# A nanobody against a HicA family toxin

The target, a type II toxin-antitoxin system HicA family toxin from Cerrena zonata: MAEYIFLRPVYFTDMCIMFGRRPTDLSYTFVLQALSACGVGISETTSGHMLRYPVDGQDVTIALHRDHHKAETIPRLTVIKIRNSMRRRWGWSRDTFRVVGDEDNGDD

The starting nanobody: QVQLVESGGGLVQAGGSLRLACIASGRTSNIAYMAWFRQAPGKEREFVAAIRRSSGSTYYGESVKGRFTISRDNAKNTVYLQMNRLKPEDTAVYFCAATNIQDIDPRDESWYVFWGQGTQVTVSS

Structure prediction before any mutation:
């Protein structure tokens, strides 16, 4: 019934910060990588990136704006805005994400 | 979200050929690039080839250009690496990788978030 997104620890950490009580600035590149790991489709736009995720079989898009300063970070307030969009449009919450095992036993 | 499984590795004489396959399963609809990387013992992982899923555009590492060909079958969510005129220095574990991010440098391994377990290719002299 509940659909969880399972993430390796490195990507899980970014999503936990984003959906936490007090998000911080995040690396722009690391957020793109974490979203890719969540199954989000990502394409470049003139002002940042377009994010696509299927909801009930249809792609729903969210824009991620990149500051004019060519910042390597996403400011906290922008993290909050994008997280709120993901809640509304994709139905994501902190409970959506699950970490796959802390120790790597998948190489066998 | 995405599982990648490589096949087709093995032992081959120098000058021979092998064809690797990588099958993607799971949430594959947003895959933007699929790529091959390789790692020989004691060396850093090296870019081999990539293909952009939407356009079919291909990219090759300098050491394999002209000898290796990457191709795709989007209906089967599979990419292939045809390796011709193999040399002992091509001996490595070959990894399939994928990313959902478009408009990247496909040779940069940091963009790839899904990885297979690898398949061994050994080229004997």
């Amino acid at each position: 019934m509940a659909e969880y997104i399972f993430l390796r620890p490195v990507y899980f950490t970014d999503m936990c910060i984003m959906f936490g009580r007090r998000p911080t600035d995040l690396s722009y590149t690391f957020v793109l990588q974490a979203l890719s790991a969540c199954g989000v489709g990502i394409s470049e736009t003139t002002s940042g990136h377009m994010l696509r995720y299927p909801v009930d079989g249809q792609d729903v898009t969210i824009a991620l704006h990149r500051d004019h300063h060519k910042a390597e970070t996403i400011p906290r307030l922008t993290v909050i805005k994008i997280r709120n969009s993901m809640r509304r449009r994709w139905g994501w919450s902190r409970d959506t994400f699950r970490v796959v095992g802390d120790e790597d036993n998948g190489d066998d | 979200q995405v599982q990648l499984v490589e096949s087709g590795g093995g032992l081959v004489q120098a000058g021979g050929s092998l064809r690797l396959a990588c099958i993607a399963s799971g949430r594959t609809s947003n895959i933007a690039y699929m790529a091959w990387f390789r790692q020989a013992p004691g060396k850093e992982r090296e870019f081999v080839a990539a293909i952009r899923r939407s356009s079919g555009s291909t990219y090759y590492g300098e050491s394999v250009k002209g000898r290796f060909t990457i191709s795709r079958d989007n209906a089967k969510n599979t990419v292939y690496l045809q390796m011709n005129r193999l040399k002992p220095e091509d001996t490595a574990v070959y990894f399939c990788a994928a990313t959902n991010i478009q408009d990247i440098d496909p040779r940069d391994e940091s963009w790839y978030v899904f990885w297979g377990q690898g398949t061994q290719v050994t080229v004997s002299s």

The site centres on a target helix bearing T29, L32, Q33, S36 and A37, the G39–V40 loop, and the strand from G41 to E44. The nanobody meets it mainly through CDR3, with CDR1 alongside. Both chains are numbered sequentially, without antibody numbering conventions.

Every structure and binding outcome here is a computational prediction, not a measurement. Substitutions are always in the nanobody, and each variant is compared with the reference, the best design so far.

## 1. N30A and W111S

N30, in CDR1, hydrogen-bonds to the backbone of target G39 and lies against V40 and G41. W111, in CDR3, rests on target T29.

The pair is a large predicted setback, and the variant cannot be placed reliably on the target. Alanine lacks the amide and serine the broad aromatic surface, so either loss could be responsible.

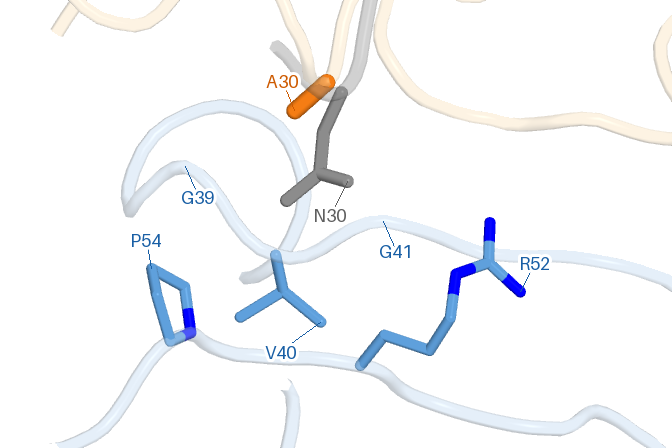
N30A near target G39, V40 and G41, laid onto the earlier design's pose, with the old side chain gray, the new one orange and target residues blue. The close-ups each come from a single predicted structure, whose polar contacts are dashed; a bond that most other predictions lack is treated as absent in the text.

## 2. N100F and I101F

N100, in CDR3, hydrogen-bonds to target S36 and V40 and pairs backbone to backbone with I42. Its neighbour I101 nestles against target L32, S36 and I42.

With these phenylalanines, predicted affinity falls steeply, and no convincing complex forms. The rings may be too bulky where helix meets strand, and F100 also gives up side-chain hydrogen bonding.

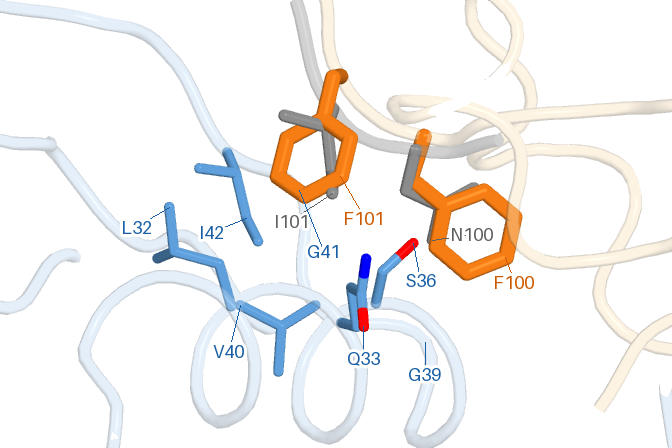
N100F and I101F with target L32, S36, V40 and I42.

## 3. N30Q and N100F

Both asparagines engage the same target loop, N30 at the backbone of G39 and N100 at that of V40.

Per the model, replacing them greatly lowers affinity, leaving the binding mode uncertain. Glutamine keeps the amide but may overreach. F100 is shared with the previous variant, which makes it a suspect without isolating it.

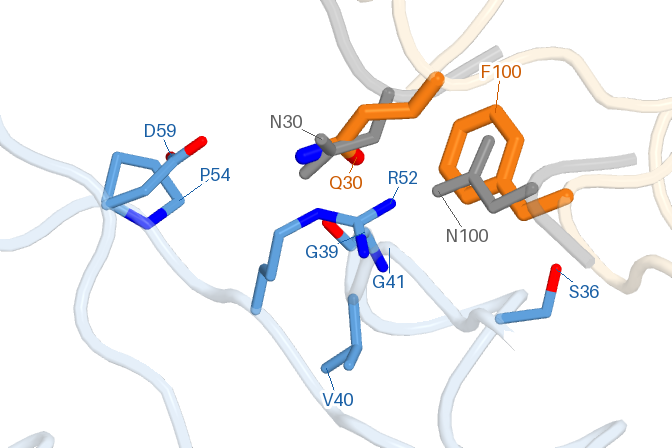
N100F and N30Q beside target S36, G39, V40 and G41.

## 4. I101W and F114Y

I101 occupies the patch formed by target L32, S36 and I42, while F114, late in CDR3, touches target A37.

The pair appears to leave predicted affinity far lower, with no dependable placement. Tryptophan is a much bigger change than an added hydroxyl, so crowding at 101 is plausible, though the two are not separated here.

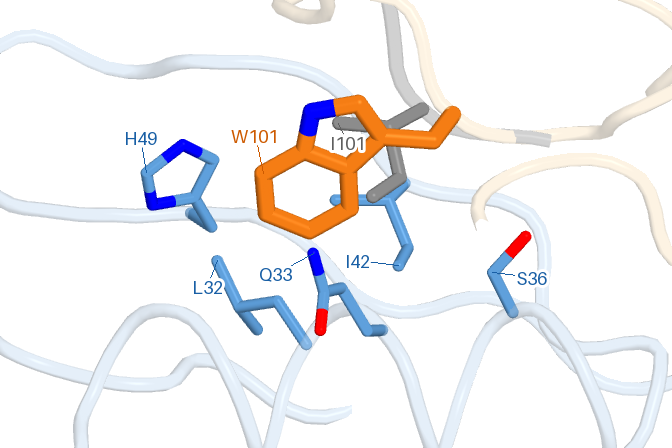
I101W among target L32, Q33, S36 and I42.

## 5. N30G

This substitution alone removes the side chain that bonds to target G39 and covers V40 and G41.

With N30G applied, binding is expected to be sharply reduced, and the nanobody finds no settled position. Position 30 therefore matters in its own right. The amide probably anchors CDR1 to the target backbone, and glycine may also loosen the loop.

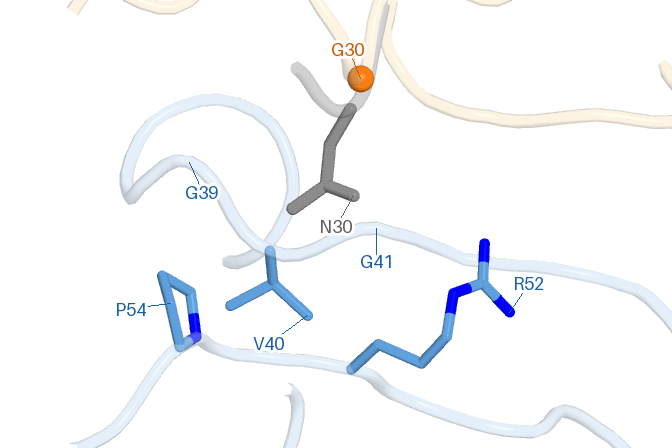
N30G next to target G39, V40 and G41.

## 6. N100D and V113M

N100 bonds to backbone atoms of target S36 and V40. V113, in CDR3, sits against target Y11, Q33, S36 and A37.

The computed verdict is strongly destabilizing, without a trustworthy complex to inspect. Aspartate has asparagine's shape but cannot donate side-chain hydrogen bonds to carbonyls, and methionine may be too long against the helix. The starting design remains the reference.

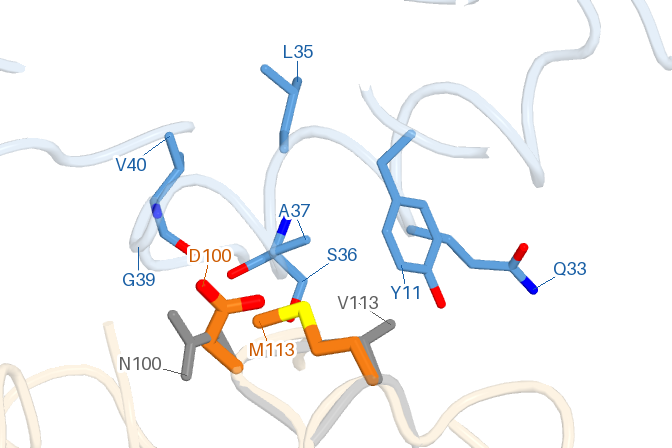
N100D and V113M near target Y11, Q33, S36 and V40, laid onto the earlier design's pose.

## 7. S57N and V113S

S57, in CDR2, has no persistent target contact. V113 offers a purely nonpolar surface to target Y11, Q33, S36 and A37.

This is a predicted improvement, and the variant becomes the reference. S113 leaves Y11 but hydrogen-bonds to target S36 and the backbone of Q33. Nearby, N100 gains a bond to the target G39 backbone, I101 reaches Q33, and F114 reaches S36. N57 stays out of contact, so the hydroxyl at 113 is the likelier cause.

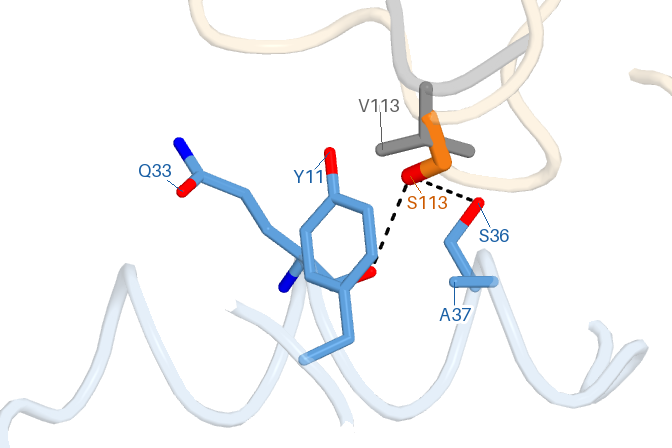
V113S facing target Y11, Q33, S36 and A37.

## 8. T99I

T99, in CDR3, only grazes target S36.

With isoleucine here, affinity is predicted to drop greatly. I99 makes little contact itself, but S113 loses its bonds to target Q33 and S36, and I101 slips off Q33. The larger, nonpolar side chain seems to act indirectly, upsetting the serine's arrangement against the helix.

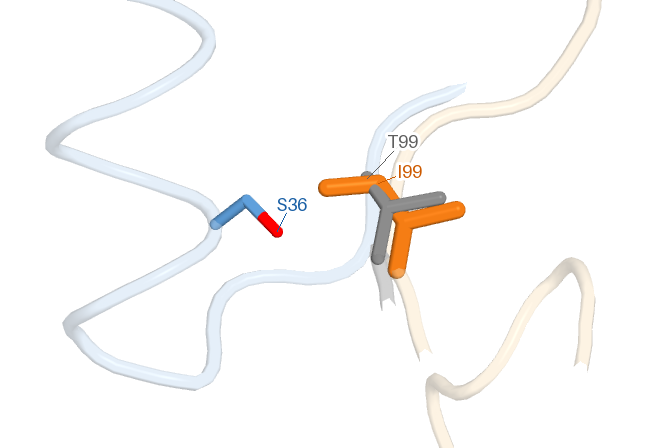
T99I beside target S36.

## 9. R53L and S113V

The nanobody's R53, in CDR2, makes no lasting target contact. S113 bonds to target Q33 and S36.

Per the model, the pair lowers affinity. L53 remains off the interface, while V113 trades the hydrogen bonds for its original nonpolar contacts and I101 loses target Q33. The visible changes point to position 113, although R53L could contribute.

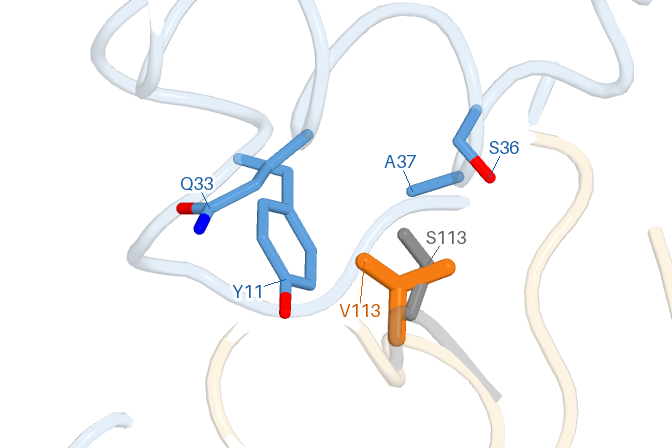
S113V with target Y11, Q33, S36 and A37.

## 10. S113V

Here only S113 changes, removing the hydroxyl that engages target S36 and the Q33 backbone.

The reversion leaves predicted affinity lower. Valine again touches target Y11, and I101 again loses Q33. This isolates position 113: in this reference, hydrogen bonding to the helix appears worth more than valine's broader packing.

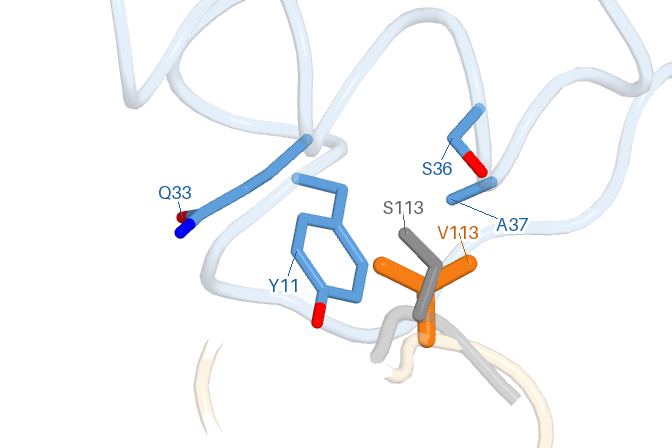
S113V against target Y11, Q33, S36 and A37.

## 11. S29F and T99I

S29, in CDR1, has no regular partner on the target, and T99 lightly brushes target S36.

With both applied, modelled binding is greatly reduced and the docking becomes unreliable. T99I was already costly alone in this reference, so the result says little about F29.

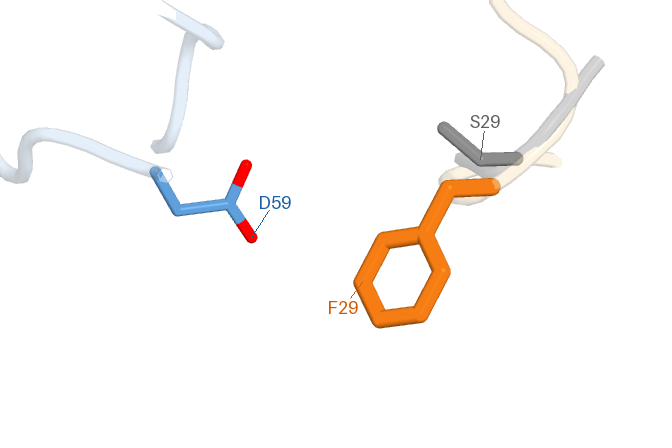
S29F near target D59.

## 12. Q102S

Q102, in CDR3, pairs through its backbone with target I42 and lays its side chain on S43.

The model judges the substitution stabilizing for binding, and it is carried forward. S102 gives up S43 but keeps the pairing and adds a side-chain bond to the I42 backbone. D103 also gains a hydrogen bond to target H49. A short hydroxyl side chain probably suits this strand edge because it reaches backbone close at hand.

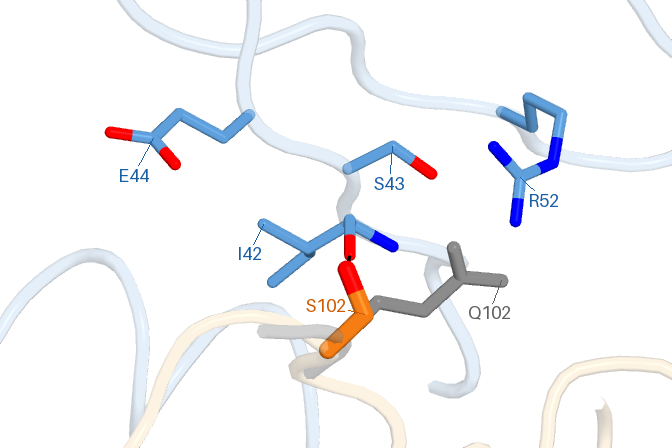
Q102S along target I42, S43 and E44.

## 13. S29F

The nanobody's S29, adjacent to N30 but without a consistent target contact, now changes alone.

The result is a predicted setback. F29 finds no stable partner either, so the contacts do not explain it. An effect on CDR1's shape is possible.

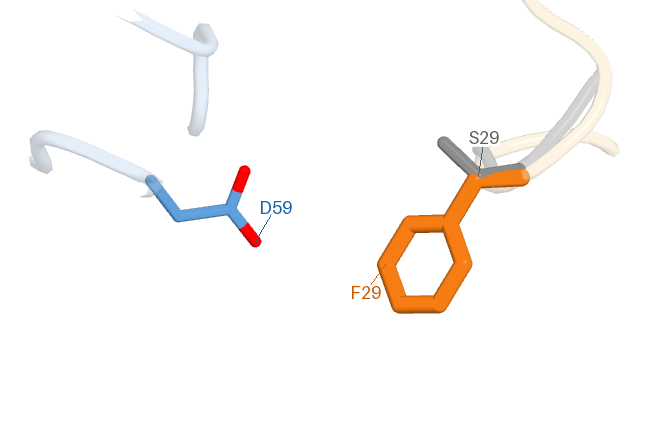
S29F and target D59.

## 14. Y33V and S55D

Neither the nanobody's Y33, in CDR1, nor S55, in CDR2, touches the target consistently.

With this pair, predicted affinity increases, and both enter the reference. The new residues also stay out of contact, but T99 now hydrogen-bonds to target S36. An indirect adjustment of CDR3 is plausible, and neither substitution can be credited individually.

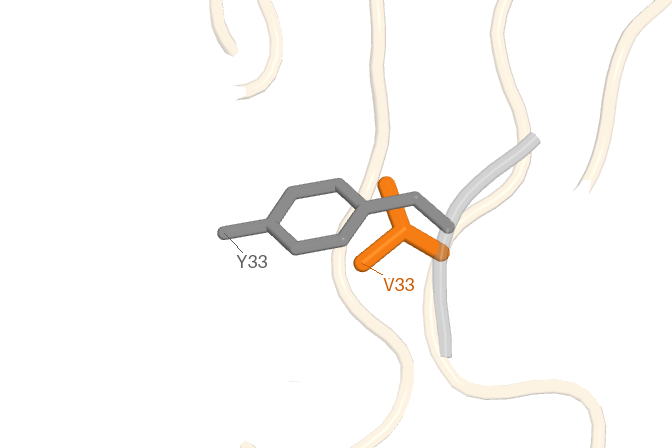
Y33V, with no target residue close enough to draw.

## 15. N30G and T99I

In this reference, N30 bonds to target R52 as well as the G39 backbone, and T99 bonds to target S36.

Per the model, the pair lowers affinity greatly. G30 retains only a glancing contact with G41, and I99 touches S36 without bonding. I101 loses target Q33, and S102 loses its side-chain bond to I42. Each substitution was damaging alone earlier, so both probably contribute.

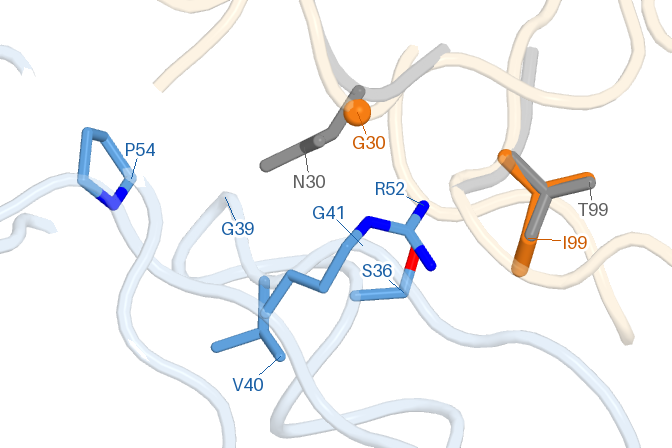
N30G and T99I near target S36, G39, G41 and R52.

## 16. T99G and D103E

T99 bonds to target S36. D103, in CDR3, bonds to target H49 while lying against the like-charged E44.

These changes leave computed affinity far lower. G99 hardly reaches S36, E103 loses H49 but remains beside E44, and I101 loses Q33. Either lost bond could matter, and lengthening the acid apparently does nothing to relieve the repulsion.

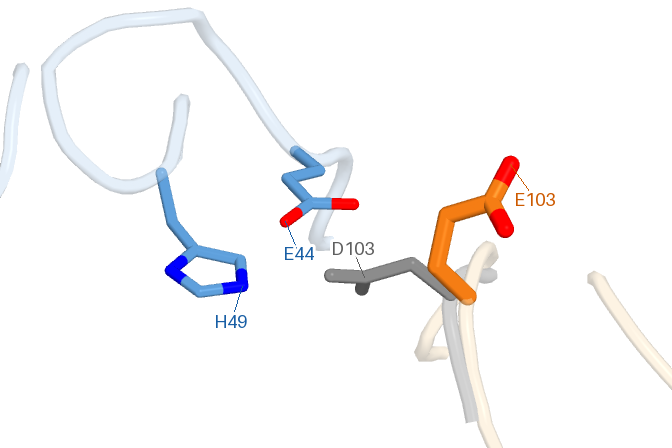
D103E with target E44 and H49.

## 17. T99I and S113V

T99 and S113 both hydrogen-bond to target S36, and S113 also bonds to the Q33 backbone.

With both replaced, predicted binding is roughly maintained, and the reference stays. V113 resumes its nonpolar contacts, I99 skims Q33 and S36, and the W111 backbone gains a bond to Q33. Meanwhile N100 loses target G39, and I101 loses Q33 and S36.

Since each substitution alone hurt an earlier reference, the positions may be coupled, with isoleucine suiting a valine partner better than a serine. The contacts do not fully account for this, and the reference has changed in between.

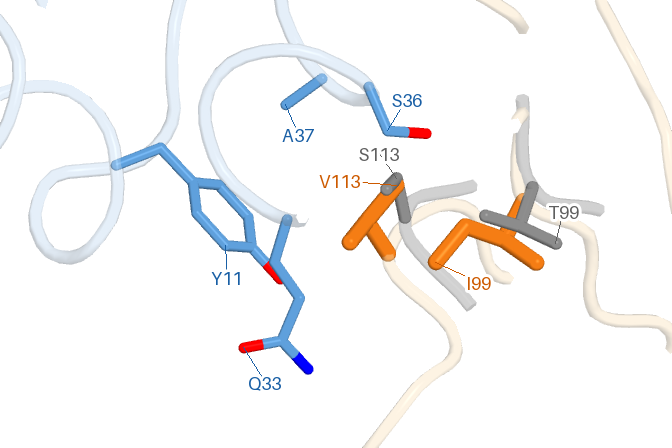
S113V and T99I facing target Y11, Q33, S36 and A37.

## 18. R27H and F114Y

R27, in CDR1, forms a salt bridge with target E3 and a hydrogen bond to target Y53. F114 lies against target S36 and A37.

The predicted verdict is stabilizing, and both are kept. H27 gives up arginine's interactions and only skirts target P54. Y114 keeps the ring contacts and hydrogen-bonds to the backbone of S36, A37 and G39, while the nanobody's Q1 gains a bond to the A37 backbone.

A hydroxyl suits the exposed carbonyls at a helix end, making tyrosine the likelier contributor, though it is not isolated. This also strengthens the suspicion that I101W caused the trouble in variant 4.

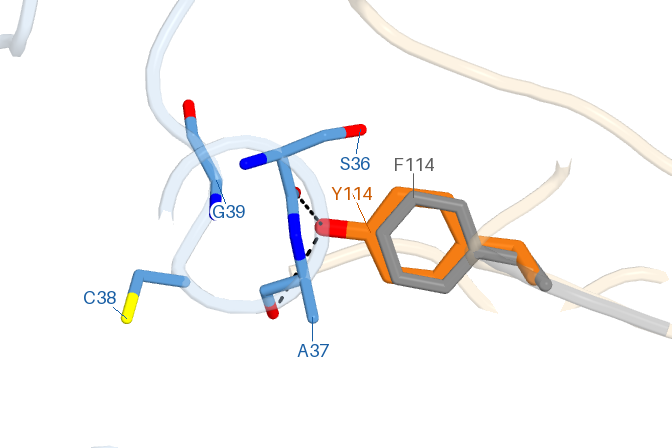
F114Y beside target S36, A37, C38 and G39.

## The final design

The best design carries R27H, Y33V, S55D, S57N, Q102S, V113S and F114Y. It is predicted to bind far better than the start, with a confidently modelled interface.

Its sequence: QVQLVESGGGLVQAGGSLRLACIASGHTSNIAVMAWFRQAPGKEREFVAAIRRSDGNTYYGESVKGRFTISRDNAKNTVYLQMNRLKPEDTAVYFCAATNISDIDPRDESWYSYWGQGTQVTVSS

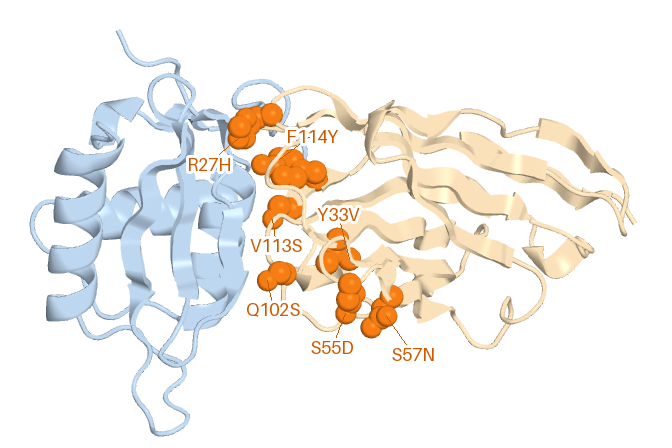
The final complex, with the target pale blue, the nanobody pale orange and side chains that differ from the start as orange spheres.

## What this target wants

The predictions favor compact polar side chains that reach the target's S36 and exposed backbone. On the nanobody, that means asparagine at 30 and 100 for the G39–V40 loop, serine at 102 for the I42 strand, and threonine at 99 with serine at 113 for the helix. Tyrosine at 114 appears to suit the helix end.

Around these bonds, the models retain I101 against target L32, S36 and I42, W111 against T29 and Q33, and D103 bonded to H49. Support for these three, and for N100, comes only from paired substitutions.

The predictions disfavor stripping the side chain from 30, phenylalanine at 29 and, less certainly, aromatic bulk at 100 or 101. They also argue against making 99 or 113 nonpolar on its own. Changing both together is roughly neutral, so those positions are best considered as a pair.